# Substitutions in a minibinder against an AT-hook motif nuclear-localized protein

The target was an AT-hook motif nuclear-localized protein from Trifolieae, or possibly one domain of it.

Target sequence: MLEATSTYALIFVADECIAETDGGNMTPYMLIVNPREDVVRKLFAFMEKVPQENVCILSACGTVSSLTLCEPDVSNGFSRHEGHFDILSLSGPCTITGGAAGGSQRKIGMLSVSLAQPDGKVFGGRVDNLLIAATTVKVRIFF

Starting binder, 63 residues: MSEHNKRIIEALEQVIDDGEQFERIVEKYSKGPITENNLEAIKLAFKMFERAVKYFLRVLREN

The two are predicted to dock like this:
Amino acid sequence: MLEATSTYALIFVADECIAETDGGNMTPYMLIVNPREDVVRKLFAFMEKVPQENVCILSACGTVSSLTLCEPDVSNGFSRHEGHFDILSLSGPCTITGGAAGGSQRKIGMLSVSLAQPDGKVFGGRVDNLLIAATTVKVRIFF
Amino acid sequence: MSEHNKRIIEALEQVIDDGEQFERIVEKYSKGPITENNLEAIKLAFKMFERAVKYFLRVLREN
């Protein structure tokens, strides 16, 4: 697996997902996330309603105020970020992991984000379990 | 309207949404100096717009 060291790597993963899933009965859908709602939770709820095991993120627009990102240097670690950040990209493939018989907790996997701080500095990474909308967030998916 | 035509319209709506996002990002940062940081944000917003256009063309070609 290539390390995602740049925002362009996240974009390339999303493009490959679309190319590999295009060719049949894929369905577009727009998920609307209201202010103060969690994009991760809304996406998880949608994925529980459909039979597909993963979805492809086509685009996302809006701003977020709070998120957690997985820390690559800390086992099971994450960083928390608070502020007002423009969404530049949100990408998958987005899957649900865990939850098999035996009581493992189900959660979203393989969701990545790129964000701009107010001064334009770009940051991001793999979303851990929190992504709170500050304005209405539109997420377009392909499943 | 056919299911394929609905997909065409929705893909074009994505192009419009991502184009408006690109415009907002450019407007936000063009009021001051362009820095390495905000230039990267502008480029990424444009890449998302390009991606939306490519997806729209792919949907059109399914006919």

The site combined a target helix, bearing Y8, I11 and D15, with neighbouring strands. These offered hydrophobic side chains (L58, L88), charged ones (D86, K138, R140) and exposed backbone. The binder's first helix ran past the strands' charged residues, while its second lay against the target helix and both leucines.

All structures and outcomes here were computed, not measured. Each trial was made from the running best and compared with it.

## Trial 1: N37S

N37S was predicted to impair binding and was dropped. On the binder's second helix, both asparagine and the shorter serine rested against target K121, so the local contacts did not explain the loss.

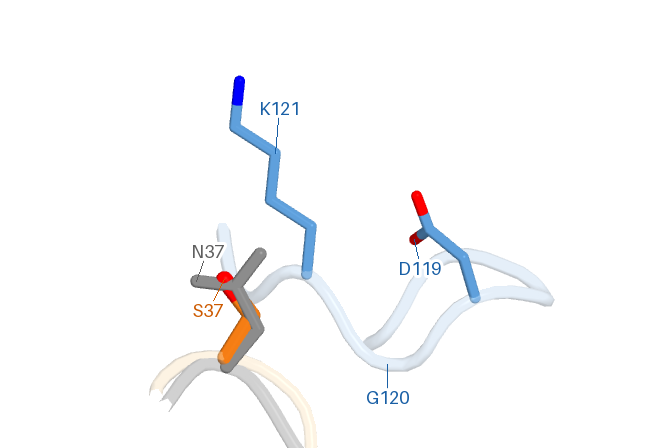
N37S near target D119, G120 and K121, with the old side chain gray, the new one orange and target residues blue. The close-ups each come from a single predicted structure, whose polar contacts are dashed; the text counts only contacts that most of the models share.

## Trial 2: K47Y/M48T

Together, K47Y/M48T were predicted to impair binding, so the starting design stood. In the second helix, K47 had touched target Y8 and I11, whereas tyrosine found no lasting partner. Threonine traded methionine's packing against target S59 and S89 for a hydrogen bond to the target L88 backbone. Lost packing may have mattered, but neither substitution was tested alone.

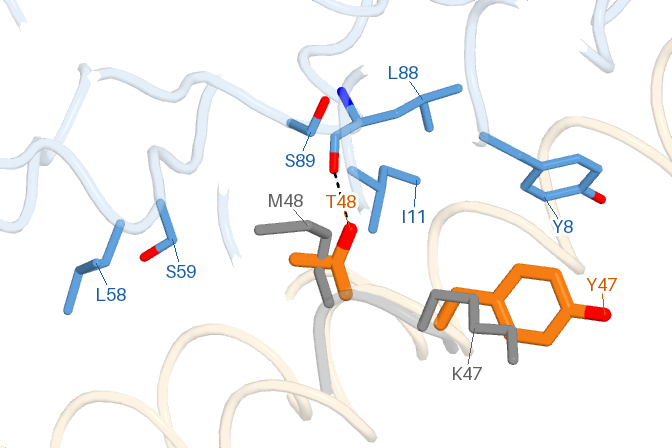
K47Y/M48T with target Y8, I11, S59, L88 and S89.

## Trial 3: N37L

The prediction for N37L was impaired binding, and asparagine stayed. Leucine still met target K121, although binder L44 and K47 lost touch with target Y8. A more hydrophobic side chain apparently offered no advantage here.

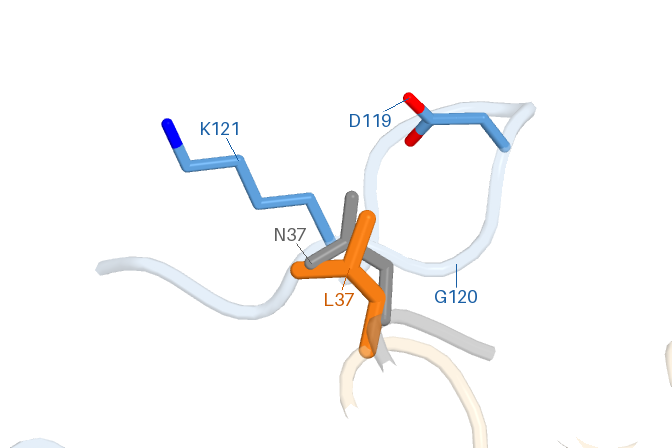
N37L beside target D119, G120 and K121.

## Trial 4: L44I

L44I left predicted binding about the same and was not adopted. Isoleucine kept this second-helix position's contacts with target T7, Y8, L88 and V122, and added I11. The largely hydrophobic patch seemed to accept either isomer.

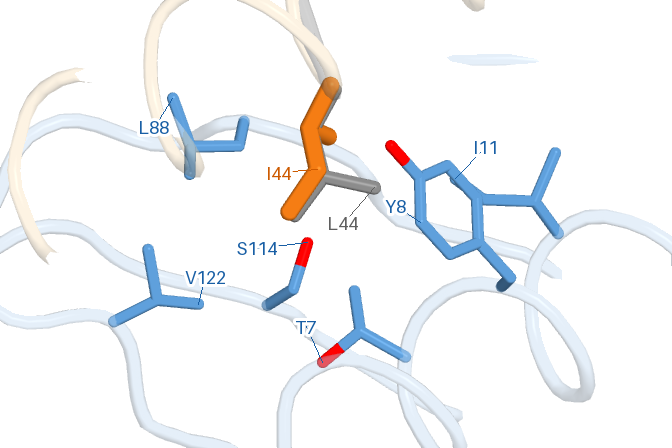
L44I among target T7, Y8, I11, L88 and V122.

## Trial 5: M48Q

M48Q was predicted to improve binding and entered the running best. Methionine had lain against target S59 and S89; glutamine stayed against S59 and hydrogen-bonded to the target A60 backbone. Glutamine combines similar reach with a polar tip, which probably suited the exposed backbone. The shorter threonine had also formed a backbone bond, but without keeping the packing.

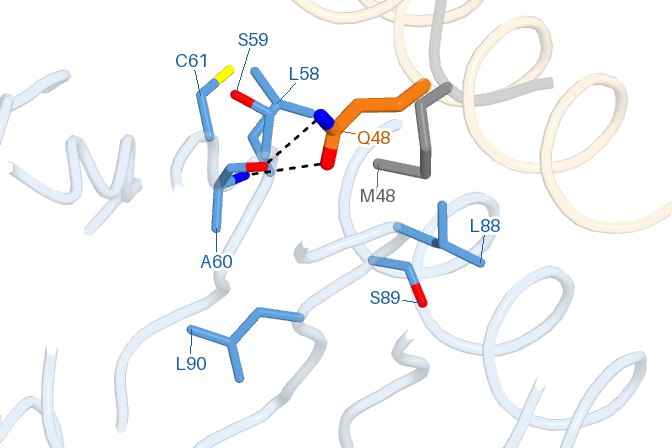
M48Q with target S59, A60 and S89.

## Trial 6: Y55W

With Y55W, predicted binding was essentially unchanged, and tyrosine remained. In the running best, this residue late in the second helix touched target F142. Tryptophan reached target I18 as well, but the larger ring brought no evident benefit.

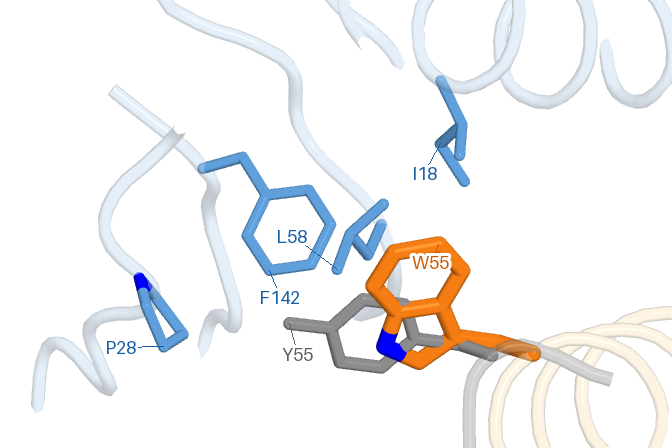
Y55W near target I18, L58 and F142.

## Trial 7: Q14A

Q14A, on the first helix, was predicted to improve binding and was carried forward. Glutamine had contacted target L58 and R140, while alanine kept only R140. Elsewhere, binder R7 gained contacts with target N25 and P28. Trimming a flexible polar side chain may have let the helix settle more comfortably, and alanine also favors helical structure.

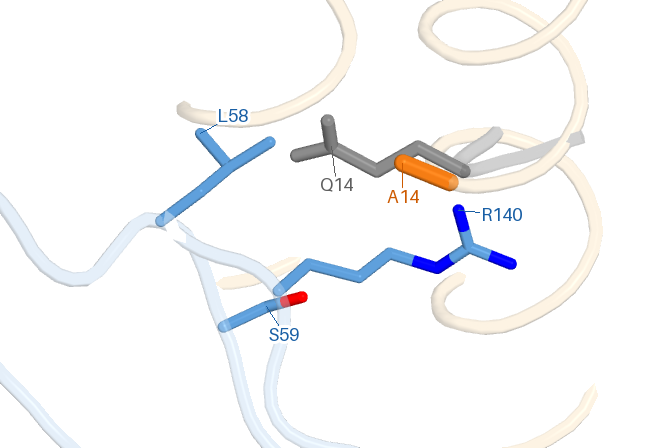
Q14A facing target L58, S59 and R140.

## Trial 8: Y55K

Y55K was predicted to improve binding, and it joined Q14A and M48Q. Tyrosine had by then been resting on target L58 and F142. Lysine preserved both contacts and added packing with target I18, a hydrogen bond to T21 and a salt bridge with D22. Binder R51 also formed a salt bridge with target D15.

Since tryptophan had reached target I18 without benefit, the likely advantage was lysine's charged tip, carried across the hydrophobic surface on a hydrocarbon stem.

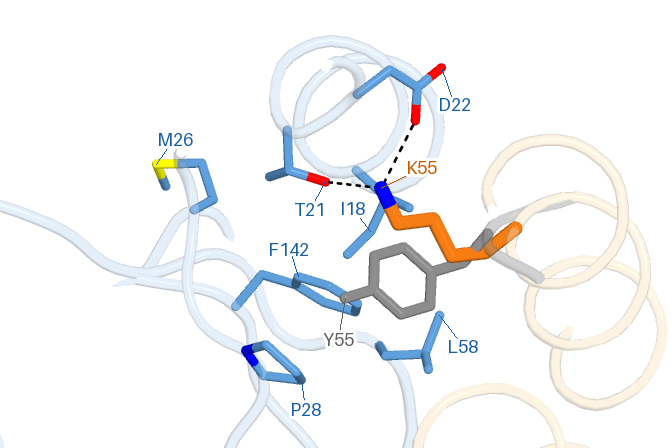
Y55K with target I18, T21, D22, L58 and F142.

## Trial 9: E10F/N38Q

The pair E10F/N38Q was predicted to improve binding, and both were kept. On the first helix, glutamate had touched only target P28, whereas phenylalanine spread over P28, Y29, M30, R140 and F142. On the second, asparagine had just grazed target D119 and G120, and the longer glutamine hydrogen-bonded to the D119 backbone. Burial of the ring, the new bond or both could account for the gain.

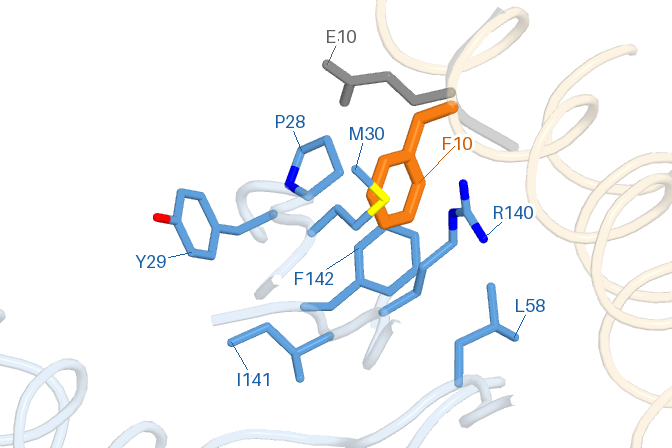
E10F against target P28, Y29, M30, R140 and F142.

## Trial 10: Y29W

Y29W made no appreciable difference to predicted binding and was set aside. The binder's first-helix tyrosine had hydrogen-bonded to the backbone of target Q117 and G120. Tryptophan bonded to that of target P118 instead and lay against D119 and G120, apparently an even exchange.

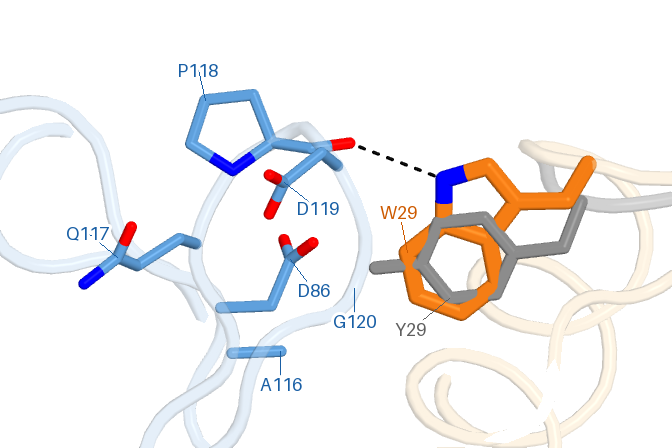
Binder Y29W beside target Q117, P118, D119 and G120.

## Trial 11: D17Y

D17Y was predicted to impair binding, so aspartate was retained. From the first helix, it had formed salt bridges with target K138 and R140. Tyrosine leaned on target M30 and K138 but carried no charge. Binder D18 picked up a bridge to target R140, which seemingly did not compensate.

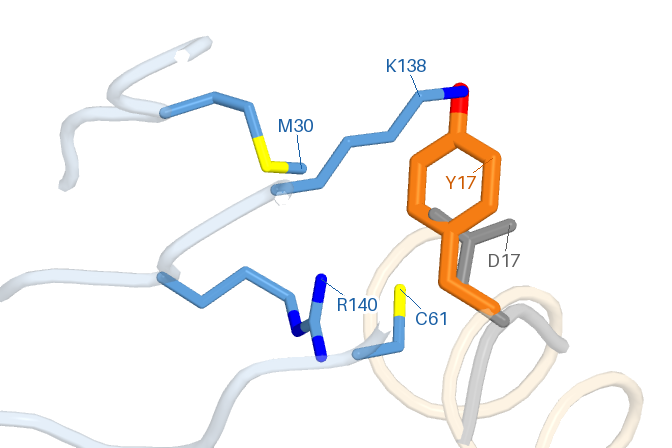
D17Y with target M30, K138 and R140.

## Trial 12: E62K

Predicted binding held level with E62K, which was not kept. In the binder's terminal loop, glutamate had only brushed target D22, G23 and G24. Lysine touched target D22 without forming a salt bridge, perhaps because the chain end was too mobile.

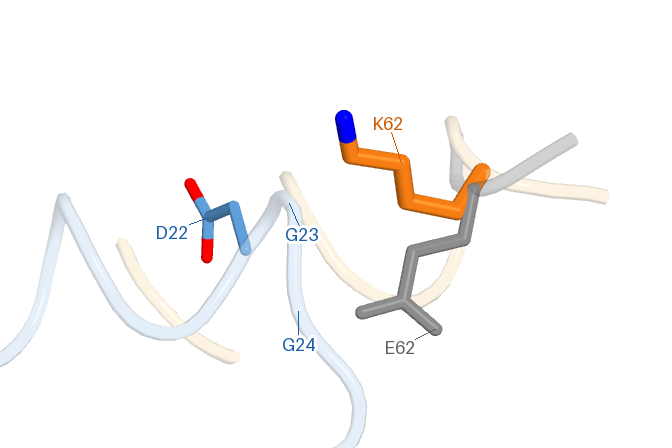
E62K near target D22, G23 and G24.

## Trial 13: R7T

R7T was predicted to leave binding much as it was, and arginine stayed. Early in the first helix, it had hydrogen-bonded to the backbone of target T21 and M26 and touched G24 and P28. Threonine replaced all this with a contact to target F142, suggesting that those bonds contributed little overall.

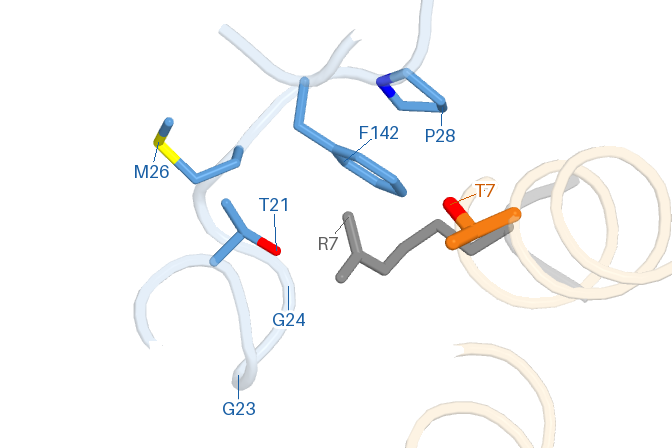
R7T with target T21, G24, M26, P28 and F142.

## Trial 14: D17W

D17W was predicted to impair binding severely and was discarded. Tryptophan lay against target M30 and R140, but the salt bridges to K138 and R140 were gone. Binder Q21, Y29 and Q38 also lost hydrogen bonds to the target backbone. The bulky ring may have shifted the binder, which would explain why it fared worse than tyrosine.

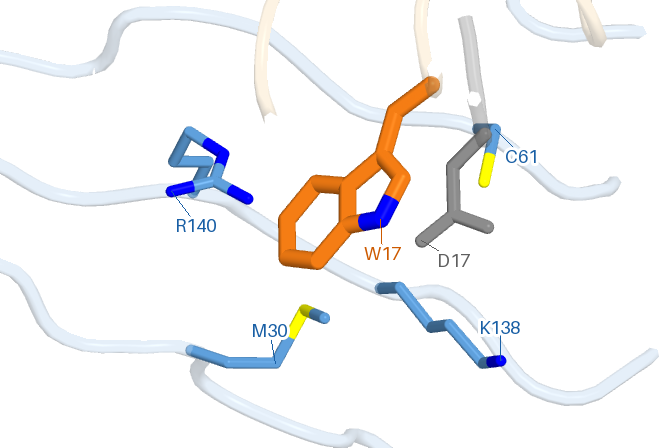
D17W beside target M30, K138 and R140.

## Trial 15: A45D/A52G

A45D/A52G was predicted to impair binding, and both second-helix alanines remained. They had only skimmed target L88 and L58, respectively. Aspartate pressed against target L88, while glycine made no persistent contact. A charge on a hydrophobic surface and a helix-loosening glycine were both plausible costs, which this trial could not separate.

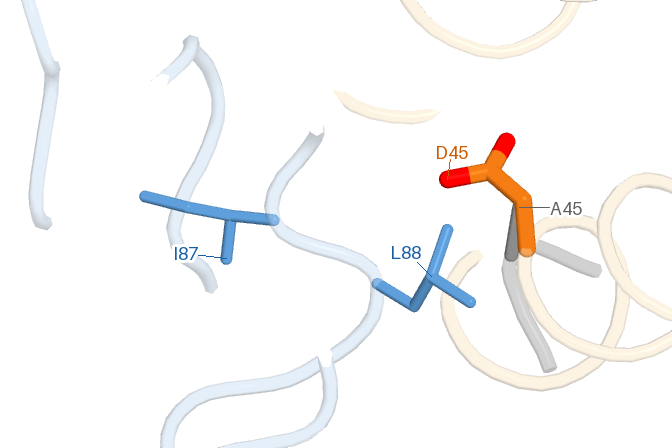
A45D next to target I87 and L88.

## Trial 16: N37V

N37V had little effect on predicted binding and was not adopted. Like asparagine, valine rested on target K121. So had serine and leucine, and the contacts did not reveal why valine was better tolerated.

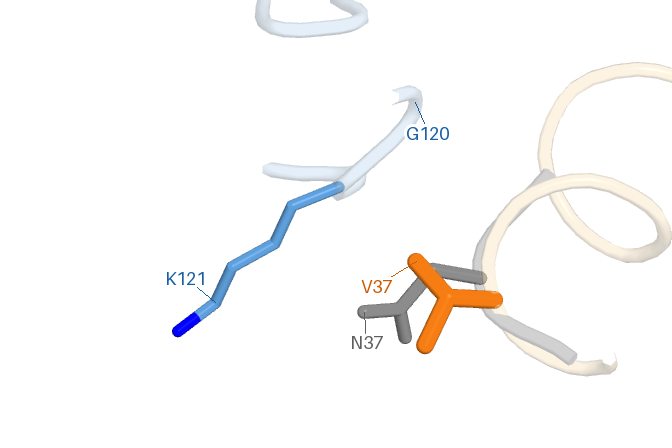
N37V with target G120 and K121.

## Trial 17: R51S

R51S was predicted to impair binding, leaving the running best intact. From the second helix, arginine had contacted target A14, I18 and L58, formed a salt bridge with D15 and hydrogen-bonded to the L58 backbone. Serine maintained none of these, presumably lacking both the reach and the charge.

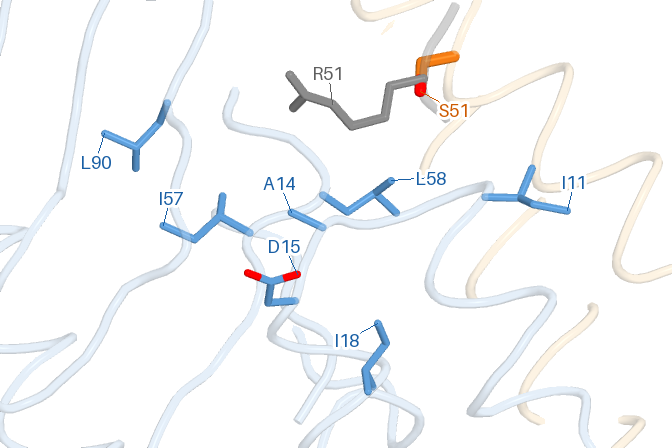
R51S among target A14, D15, I18 and L58.

## The overall best: E10F/Q14A/N38Q/M48Q/Y55K

The design from trial 9 finished best. It was predicted to bind far better than the start, and its interface was modelled with confidence.

Final sequence: MSEHNKRIIFALEAVIDDGEQFERIVEKYSKGPITENQLEAIKLAFKQFERAVKKFLRVLREN

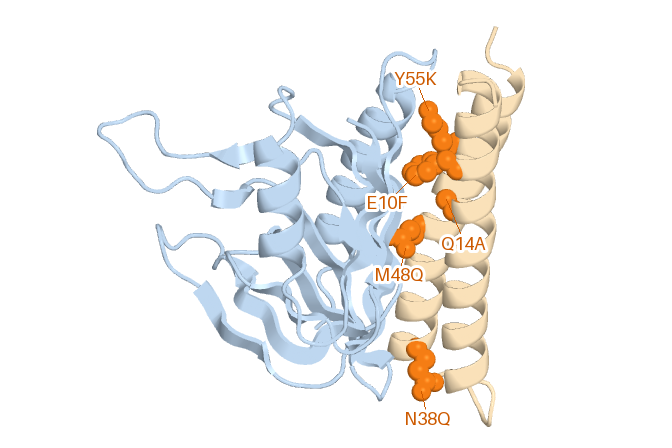
The whole final complex, with the target pale blue, the binder pale orange and side chains that differ from the start as orange spheres.

## What this target wants from a binder

The predictions favored matched charges: a small acidic side chain at binder position 17 for target K138 and R140, arginine at 51 for target D15, and lysine at 55 for target D22. The two long basic residues also covered hydrophobic surface around target I18 and L58.

Elsewhere on the binder, they favored glutamine at 48 to bond with exposed backbone and a small residue at 14, and accepted leucine or isoleucine at 44. Phenylalanine at 10 and glutamine at 38 were supported only as a pair. The alternatives tried at 7, 29 and 62 made little difference.

The predictions argued against aromatic rings at binder position 17, shortening 51 to serine, serine or leucine at 37, and the pairs K47Y/M48T and A45D/A52G. Extra contact alone was a poor guide to predicted binding; side chains tended to do best when their length and chemistry both matched the surface they faced.